# Side-chain changes in a minibinder against an Lrp/AsnC regulator

Our target is an Lrp/AsnC family transcriptional regulator from Pseudomonadota: MNDIDRKIIALLRDNARLPISELAKKTGVSRVTLQKRIRLLESSGEIAGYTVRLKPQQDDRIRAWMSIAVEGNKAAAIIQDLRGEPAIATLHTTNGRWDILVEIHCDTLGKFDSLLGRIRRIPGVANSETSILLSTRKV

We start from this 91-residue minibinder: SDAEVRRQFEEIVRLAREHGASLRKIRLKLLGYVTNNDENVEYVDDGHTVRAGRDGYTVTVGGRTFTFTRADVYLLIVLFDELREAERRAQ

Folding the sequences together gives this model.
């Protein structure tokens, strides 16, 4: 990936709806070249897709972090299971006493409780701890 | 009994609204305490206290204290979800 591609991506991260003429002005590259580079970035998978950011619905949803300790060599199977869970917004491997860290977004208390129970029953989950976010004081 | 828990829930909601206590924080702390099996912990905020202890779970609001077993808290979770859904439909 060259320097022009990096600049295109940076501008699109800031505003994916920038007209091609504005991208050309900001990059100093012709419209034809930009269209070609963007198509290559999309077809190569460097640009995996586009999405929208919505306002967070603060008081209506449950947001939590869950730390998971894995027993033995079960991490890959657990991660595969968790990747299929729509309520998990992010999934990370960690160091220290925990092996996996997930961010959970749920609409109801009942769904949240059911999800935690299900995760704790996945073979190889040895222990877990959950921190529910009550309020956000800095972003 | 379930009928007693429902009546206490309604009183908690009434007192929280009257005293400006956050129902959101109350329900989230109850959920967090039962799902982590917390003991000897307390959350104090303006207008309410939620505690997990040896005697079960307590909510204090409007000068009134309500005590619940673990099973009661799982019913409260259902009731809080029902309240939130009813409020959503009214909008």
């Amino acid at each position: 990936m060259n320097d022009i591609d990096r600049k295109i991506i940076a501008l699109l991260r800031d505003n994916a709806r920038l007209p091609i003429s504005e991208l050309a002005k900001k990059t100093g590259v012709s419209r034809v070249t930009l269209q070609k580079r963007i198509r290559l970035l999309e077809s190569s998978g460097e640009i995996a897709g586009y999405t929208v950011r919505l306002k967070p619905q603060q008081d209506d949803r449950i947001r939590a972090w869950m730390s998971i300790a894995v027993e033995g060599n079960k991490a890959a199977a657990i991660i595969q299971d968790l990747r299929g869970e729509p309520a998990i917004a992010t999934l990370h491997t960690t160091n220290g006493r925990w092996d996996i860290l997930v961010e959970i977004h749920c609409d109801t208390l009942g769904k949240f409780d059911s999800l935690l129970g299900r995760i704790r029953r996945i073979p190889g989950v040895a222990n877990s701890e959950t921190s529910i976010l009550l309020s956000t004081r800095k972003v | 009994s379930d009928a007693e828990v429902r009546r206490q829930f309604e009183e908690i909601v009434r007192l929280a609204r009257e005293h400006g206590a956050s129902l959101r924080k109350i329900r989230l702390k109850l959920l967090g305490y039962v799902t982590n099996n917390d003991e000897n912990v307390e959350y104090v905020d303006d207008g309410h206290t939620v505690r997990a202890g040896r005697d079960g779970y307590t909510v204090t609001v409007g000068g009134r204290t309500f005590t619940f077993t673990r099973a009661d808290v799982y019913l409260l979770i259902v009731l809080f979800d029902e309240l939130r859904e009813a409020e959503r439909r009214a909008q």

The target's site has a hydrophobic middle, including L109, F112, L116, I132 and L134, with charged D59, D60, D113 and R120 nearby. The binder covers it mainly with its second and third helices. Every structure and outcome here reflects how a prediction model sees the interface, and none is a laboratory measurement.

## Step 1: L28Y

Let's begin on the binder's second helix, where L28, resting against target I62, I132 and L134, becomes tyrosine. The calculation disfavors this change. No reliable pose emerges, so we can only infer that a larger, more polar side chain fits this patch poorly.

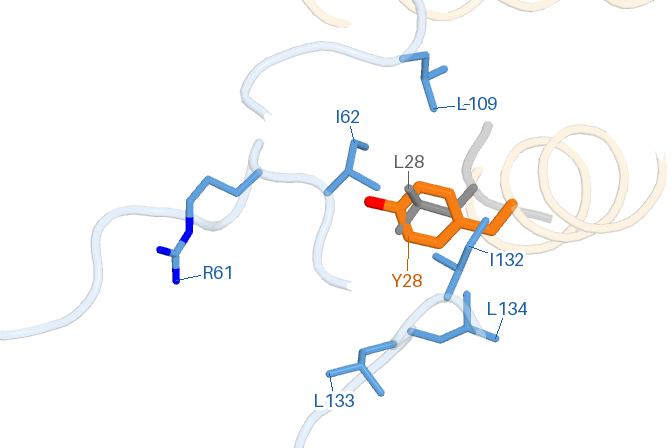
L28Y, with the old side chain gray, the new one orange, and target residues including I62, I132 and L134 blue. Each close-up shows one of several predicted models, with close polar atoms joined by dashes; the description keeps to bonds found in a majority of the models.

## Step 2: T35I and D38A

Further along that helix, T35 touches target L116 and hydrogen-bonds through its backbone to R120. Binder D38, in a loop, has no lasting contact. Making them isoleucine and alanine is computed to be unfavorable. The binder's placement becomes uncertain, and we cannot blame either change alone.

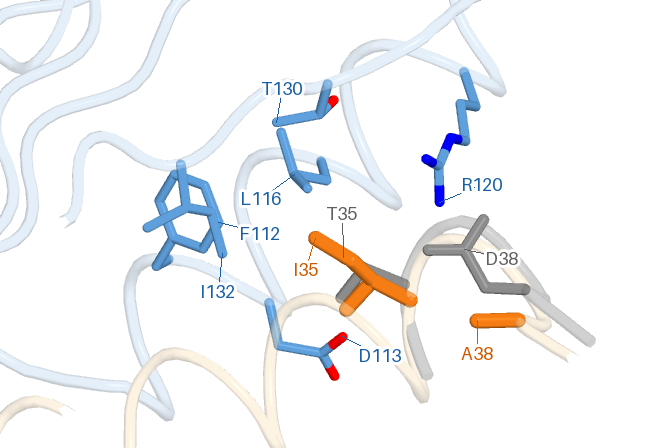
T35I and D38A, with target L116, R120 and T130.

## Step 3: L31Y

Now we put tyrosine in place of L31, which reaches from the second helix to target L109, F112 and I132. This is favored by the calculation and becomes the best design so far.

The tyrosine keeps those neighbors, adds L116 and hydrogen-bonds to D113. Binder T35 gains a hydrogen bond to target R120, while binder Y74 loses its bond to D113 and binder L28 leaves I62. A ring with a hydroxyl plausibly suits a hydrophobic patch with an acid at its edge.

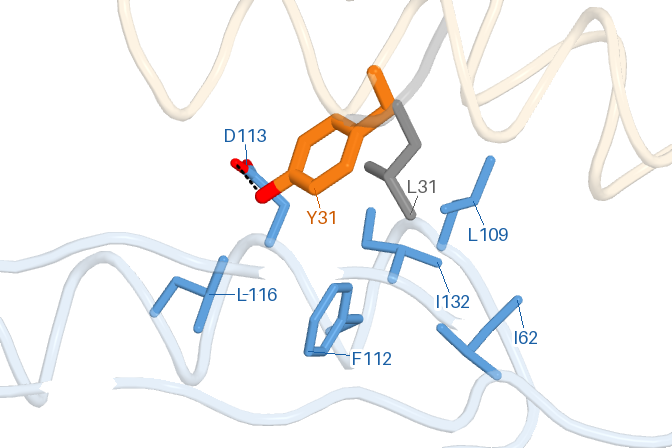
L31Y among target L109, F112, D113 and L116.

## Step 4: R24F

Binder R24, also on the second helix, forms a salt bridge with target D59 and hydrogen-bonds to the backbone of Q58 and R61. Phenylalanine here is computed to be strongly unfavorable. The model finds no trustworthy pose, perhaps because a hydrophobic ring offers this polar loop little.

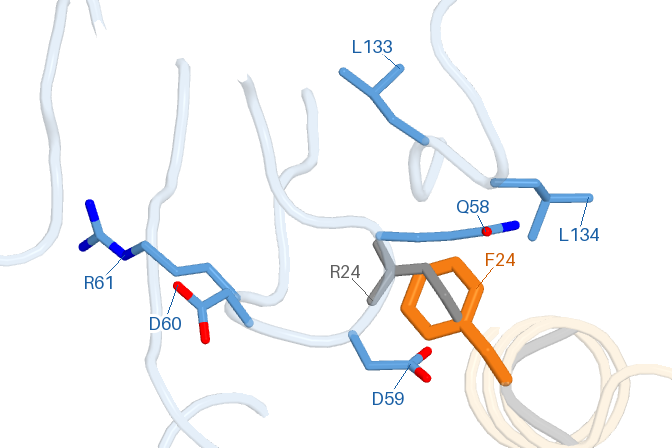
R24F laid onto the earlier design's pose, beside target Q58, D59 and R61.

## Step 5: T35I and I77A

Isoleucine replaces binder T35, by target L116 and R120, and alanine replaces I77, which touches target L109 from the third helix. The calculation sees little difference, so neither is kept. I35 meets target L109, F112, D113 and L116, and A77 still reaches L109, but binder Y31 loses F112. Gains and losses may cancel.

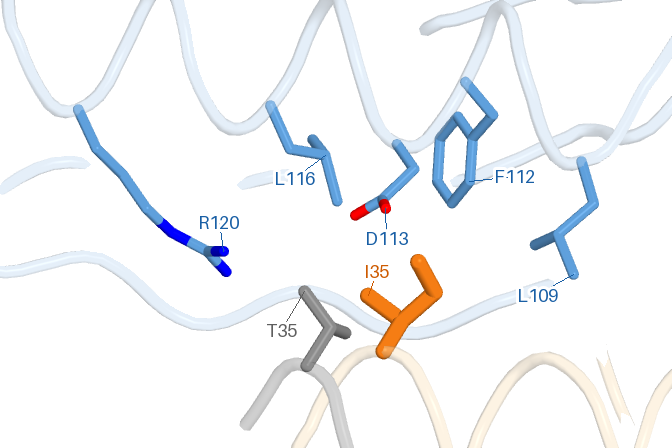
T35I beside target L109, F112, D113 and L116.

## Step 6: R64E and E85A

These changes alter the charge at binder R64, on the fourth strand, and E85, on the third helix, neither in steady contact with the target. The pair is computed to be neutral, and we leave it behind. The new residues also lack steady contacts, which probably explains why.

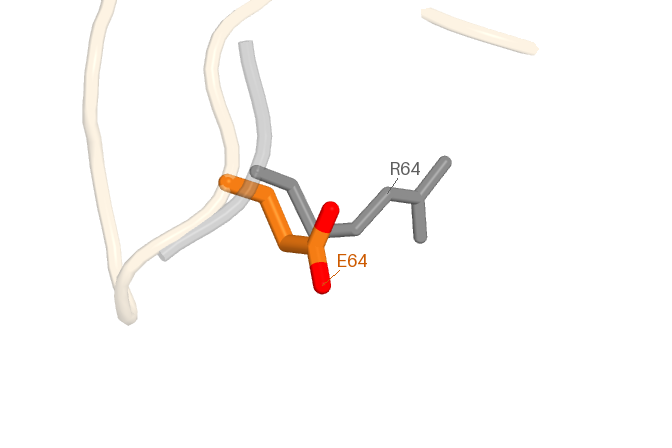
R64E, with no target residue near enough to draw.

## Step 7: D81S

Next, serine replaces D81, which lies on the third helix against target T108 and L109 and hydrogen-bonds to the backbone of L109 and G110. The computed result is unfavorable, with no dependable pose. Backbone amides at the start of a helix welcome a carboxylate, and a short, neutral serine is probably a poor substitute.

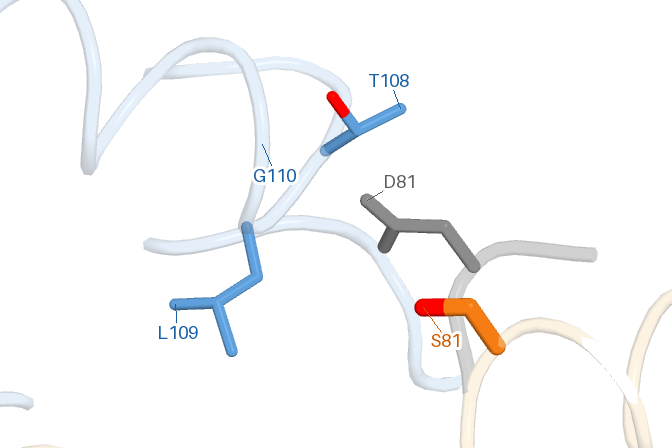
D81S beside target T108, L109 and G110.

## Step 8: R24K and T35I

Here lysine replaces binder R24, at the target's D59 loop, and isoleucine replaces T35, by target L116 and R120. In the calculation, this is about level with the best design so far, which stays. K24 hydrogen-bonds to the D59 backbone and I35 adds target T130, while binder Y31 loses L116, apparently an even trade.

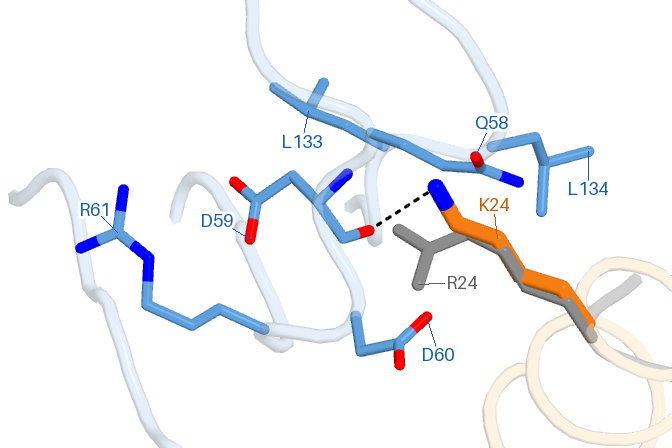
R24K near target Q58, D59 and R61.

## Step 9: R24K

What about lysine alone, in place of the arginine that holds target Q58, D59 and R61? It is computed to be neutral, and arginine stays. Lysine touches D59 without the salt bridge or hydrogen bonds, suggesting that a long, positive side chain matters more than those particular bonds.

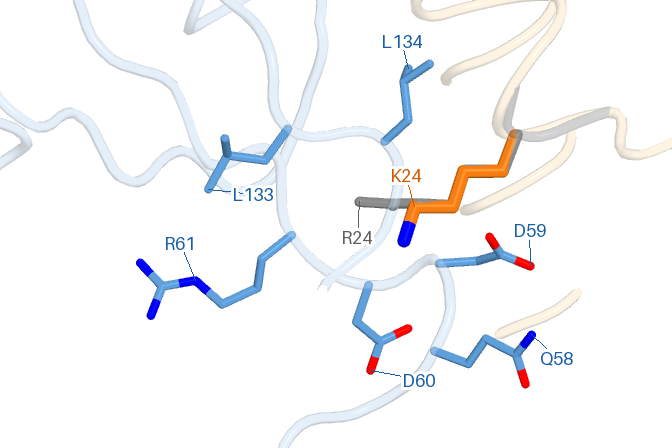
R24K alone, facing the target's Q58 to R61 stretch.

## Step 10: R24V

The same arginine, with the same loop contacts, now becomes valine. The calculation strongly disfavors it and cannot place the binder with confidence. Large and small hydrophobic residues both fare badly here while lysine is tolerated, which points toward charge.

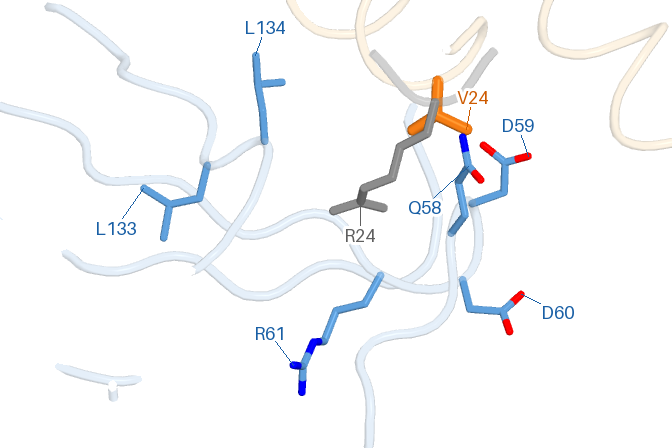
R24V near target D59, D60 and R61.

## Step 11: R27I

One turn along the second helix, R27 leans on target L109. Changing it to isoleucine is computed to be strongly favorable, and we carry it forward with Y31.

Yet I27 only grazes L109. Binder L28 and I77 gain target L109 and D113 respectively, while binder K29 and R84 stop resting against L134 and D60. Removing a charge beside a hydrophobic patch may help, but the contacts don't explain so large an effect.

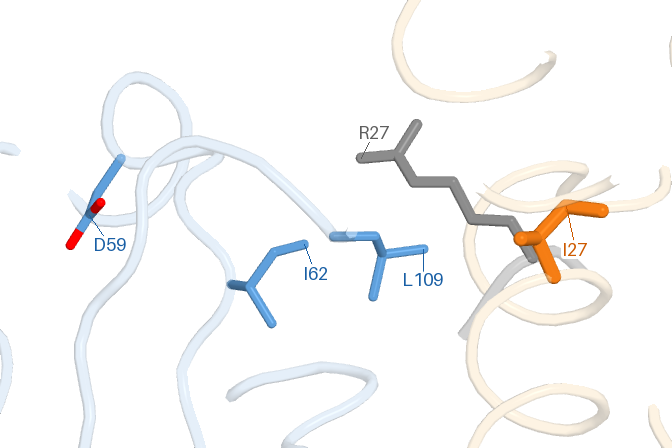
R27I with target D59, I62 and L109.

## Step 12: D81E

We return to binder D81, bonded to the backbone of target L109 and G110, and lengthen it to glutamate. This is strongly disfavored by the calculation. E81 keeps the L109 hydrogen bond but loses the one to G110. Since the charge is unchanged, the position seems to need aspartate's exact reach.

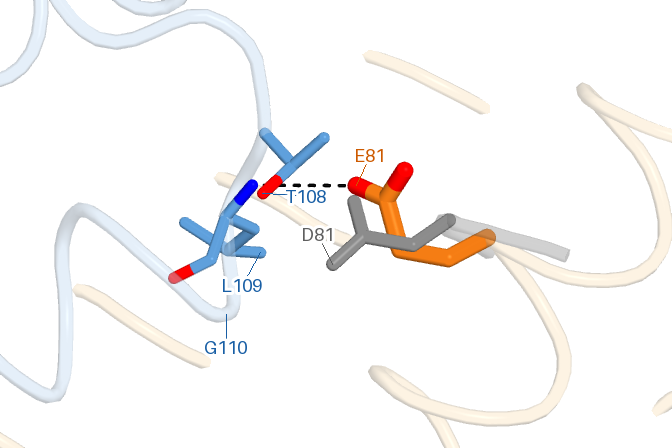
D81E beside target T108, L109 and G110.

## Step 13: T35I and G56T

Binder T35, against target L116 and R120, becomes isoleucine, and G56, a loop residue without steady target contact, becomes threonine. The calculation favors the pair, and both join the best design so far.

I35 keeps L116 and the backbone bond to R120 and adds target T130, while T56 stays out of the interface. The extra packing may help, but T35I brings no gain in its earlier pairings, so neither change can take the credit alone.

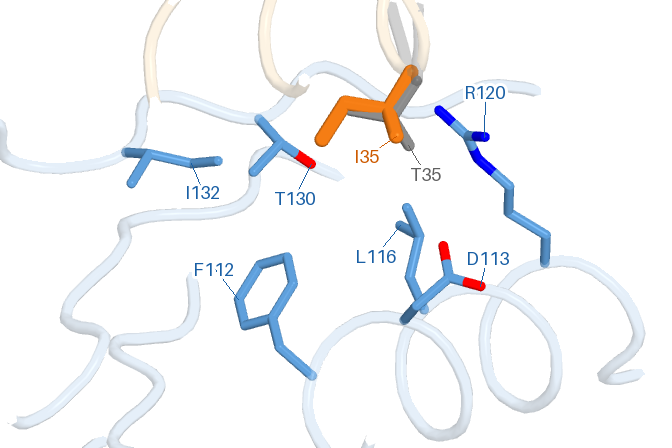
T35I among target L116, R120 and T130.

## Step 14: I35L

Binder I35 now touches target L116 and T130, with its backbone bonded to R120. Its isomer, leucine, is computed to be unfavorable. The packing partners remain but the hydrogen bond goes, so branching near the backbone, shared by threonine and isoleucine, may help position it.

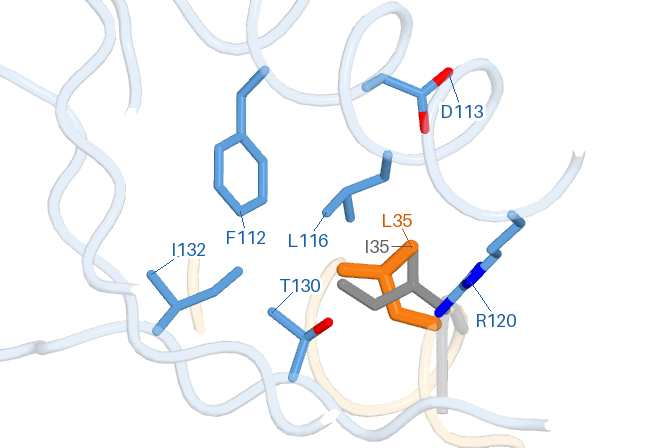
I35L beside target L116, R120 and T130.

## Step 15: R24D and I77L

By now, binder R24 touches target D60 and hydrogen-bonds to the D60 and R61 backbone, while binder I77 meets L109 and D113. Swapping in aspartate and leucine is disfavored by the calculation. D24 makes no lasting contact, and L77 keeps only L109. Repulsion from the acidic loop is plausible, though the two effects aren't separated.

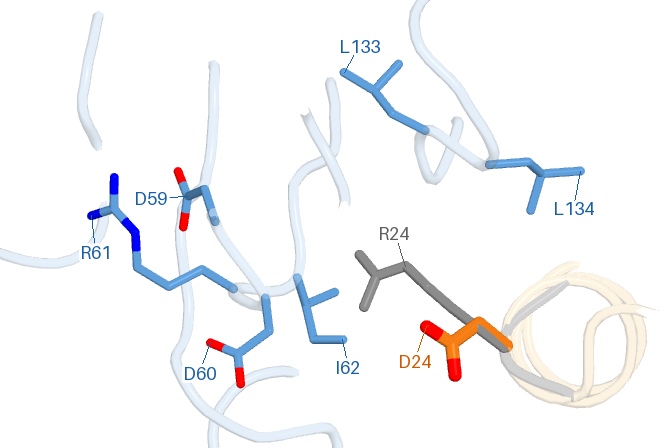
R24D near target D59, D60 and R61.

## Step 16: D81S and R84Y

On the third helix, D81 holds the backbone of target L109 and G110, and binder R84 forms a salt bridge with D60. With serine and tyrosine there, the computed outcome is strongly unfavorable. S81 scarcely reaches L109, Y84 lies against target D59, and binder F80 loses L109. Giving up both polar anchors is the likely cost.

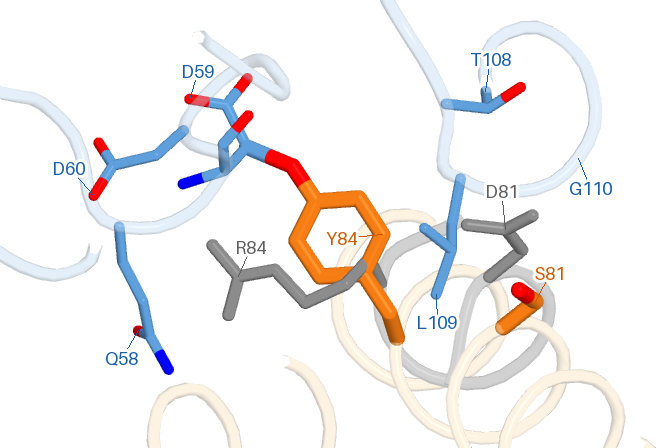
D81S and R84Y with target D59, D60, L109 and G110.

## Step 17: I35W

Now tryptophan takes the place of binder I35, by target L116, T130 and R120. The calculation disfavors it by a wide margin. The ring rests on L116 and R120, but the T130 contact and backbone bond vanish, and binder I77 leaves D113. It is probably too bulky.

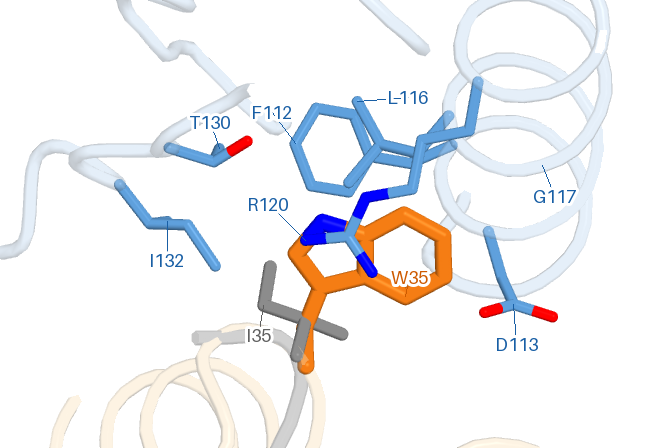
I35W among target L116, G117, R120 and T130.

## Step 18: F80Y

F80, on the binder's third helix, touches target L109. Tyrosine makes no real difference to the calculation, so phenylalanine stays. The ring still meets L109, and the hydroxyl appears to find no target partner.

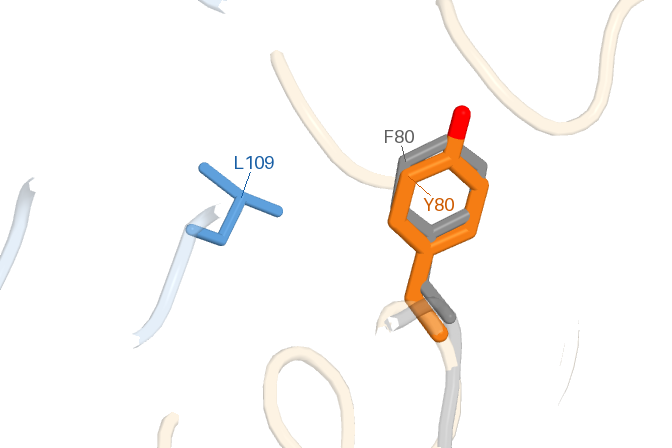
F80Y beside target L109.

## Step 19: I35E and R84H

Glutamate replaces binder I35, by target L116, T130 and R120, and histidine replaces R84, the salt-bridge partner of target D60. Together they are computed to be strongly unfavorable. E35 gains a salt bridge to R120 but loses T130 and the backbone bond, and H84 merely touches D60. The new charge pair apparently cannot repay the combined losses.

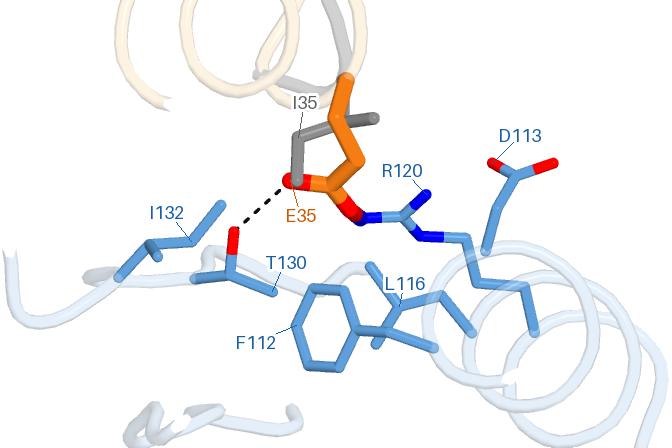
I35E near target L116, R120 and T130.

## The design with R27I, L31Y, T35I and G56T

The best design overall comes from step 13: SDAEVRRQFEEIVRLAREHGASLRKIILKLYGYVINNDENVEYVDDGHTVRAGRDTYTVTVGGRTFTFTRADVYLLIVLFDELREAERRAQ

The calculation strongly favors it over the start, and its interface is predicted with confidence.

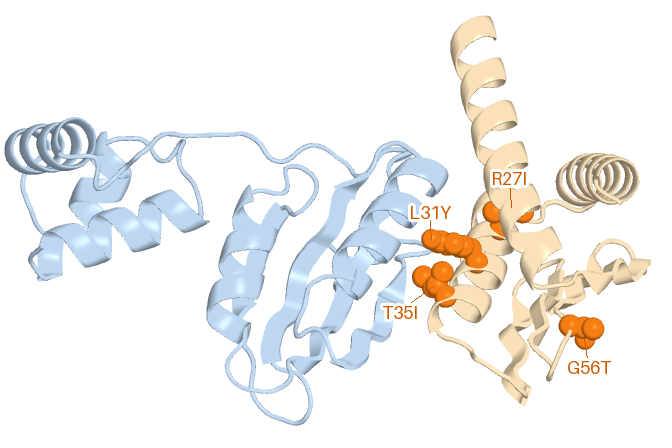
The final complex, with the target pale blue, the binder pale orange and side chains that differ from the start as orange spheres.

So what does this target want? On the binder's second helix, the predictions favor leucine at 28 and tyrosine at 31 over the hydrophobic middle, with the tyrosine also bonding to target D113. They prefer isoleucine to arginine at 27. At 35 they favor a compact residue branched near the backbone, with isoleucine doing best in the company of T56.

Around that core, they favor arginine or lysine at 24, facing the acidic loop, and aspartate at 81 for the backbone of target L109 and G110. Arginine at 84 seems worth keeping, though it is never changed alone. The predictions argue against hydrophobic residues at 24, tyrosine at 28, leucine or tryptophan at 35, and serine or glutamate at 81.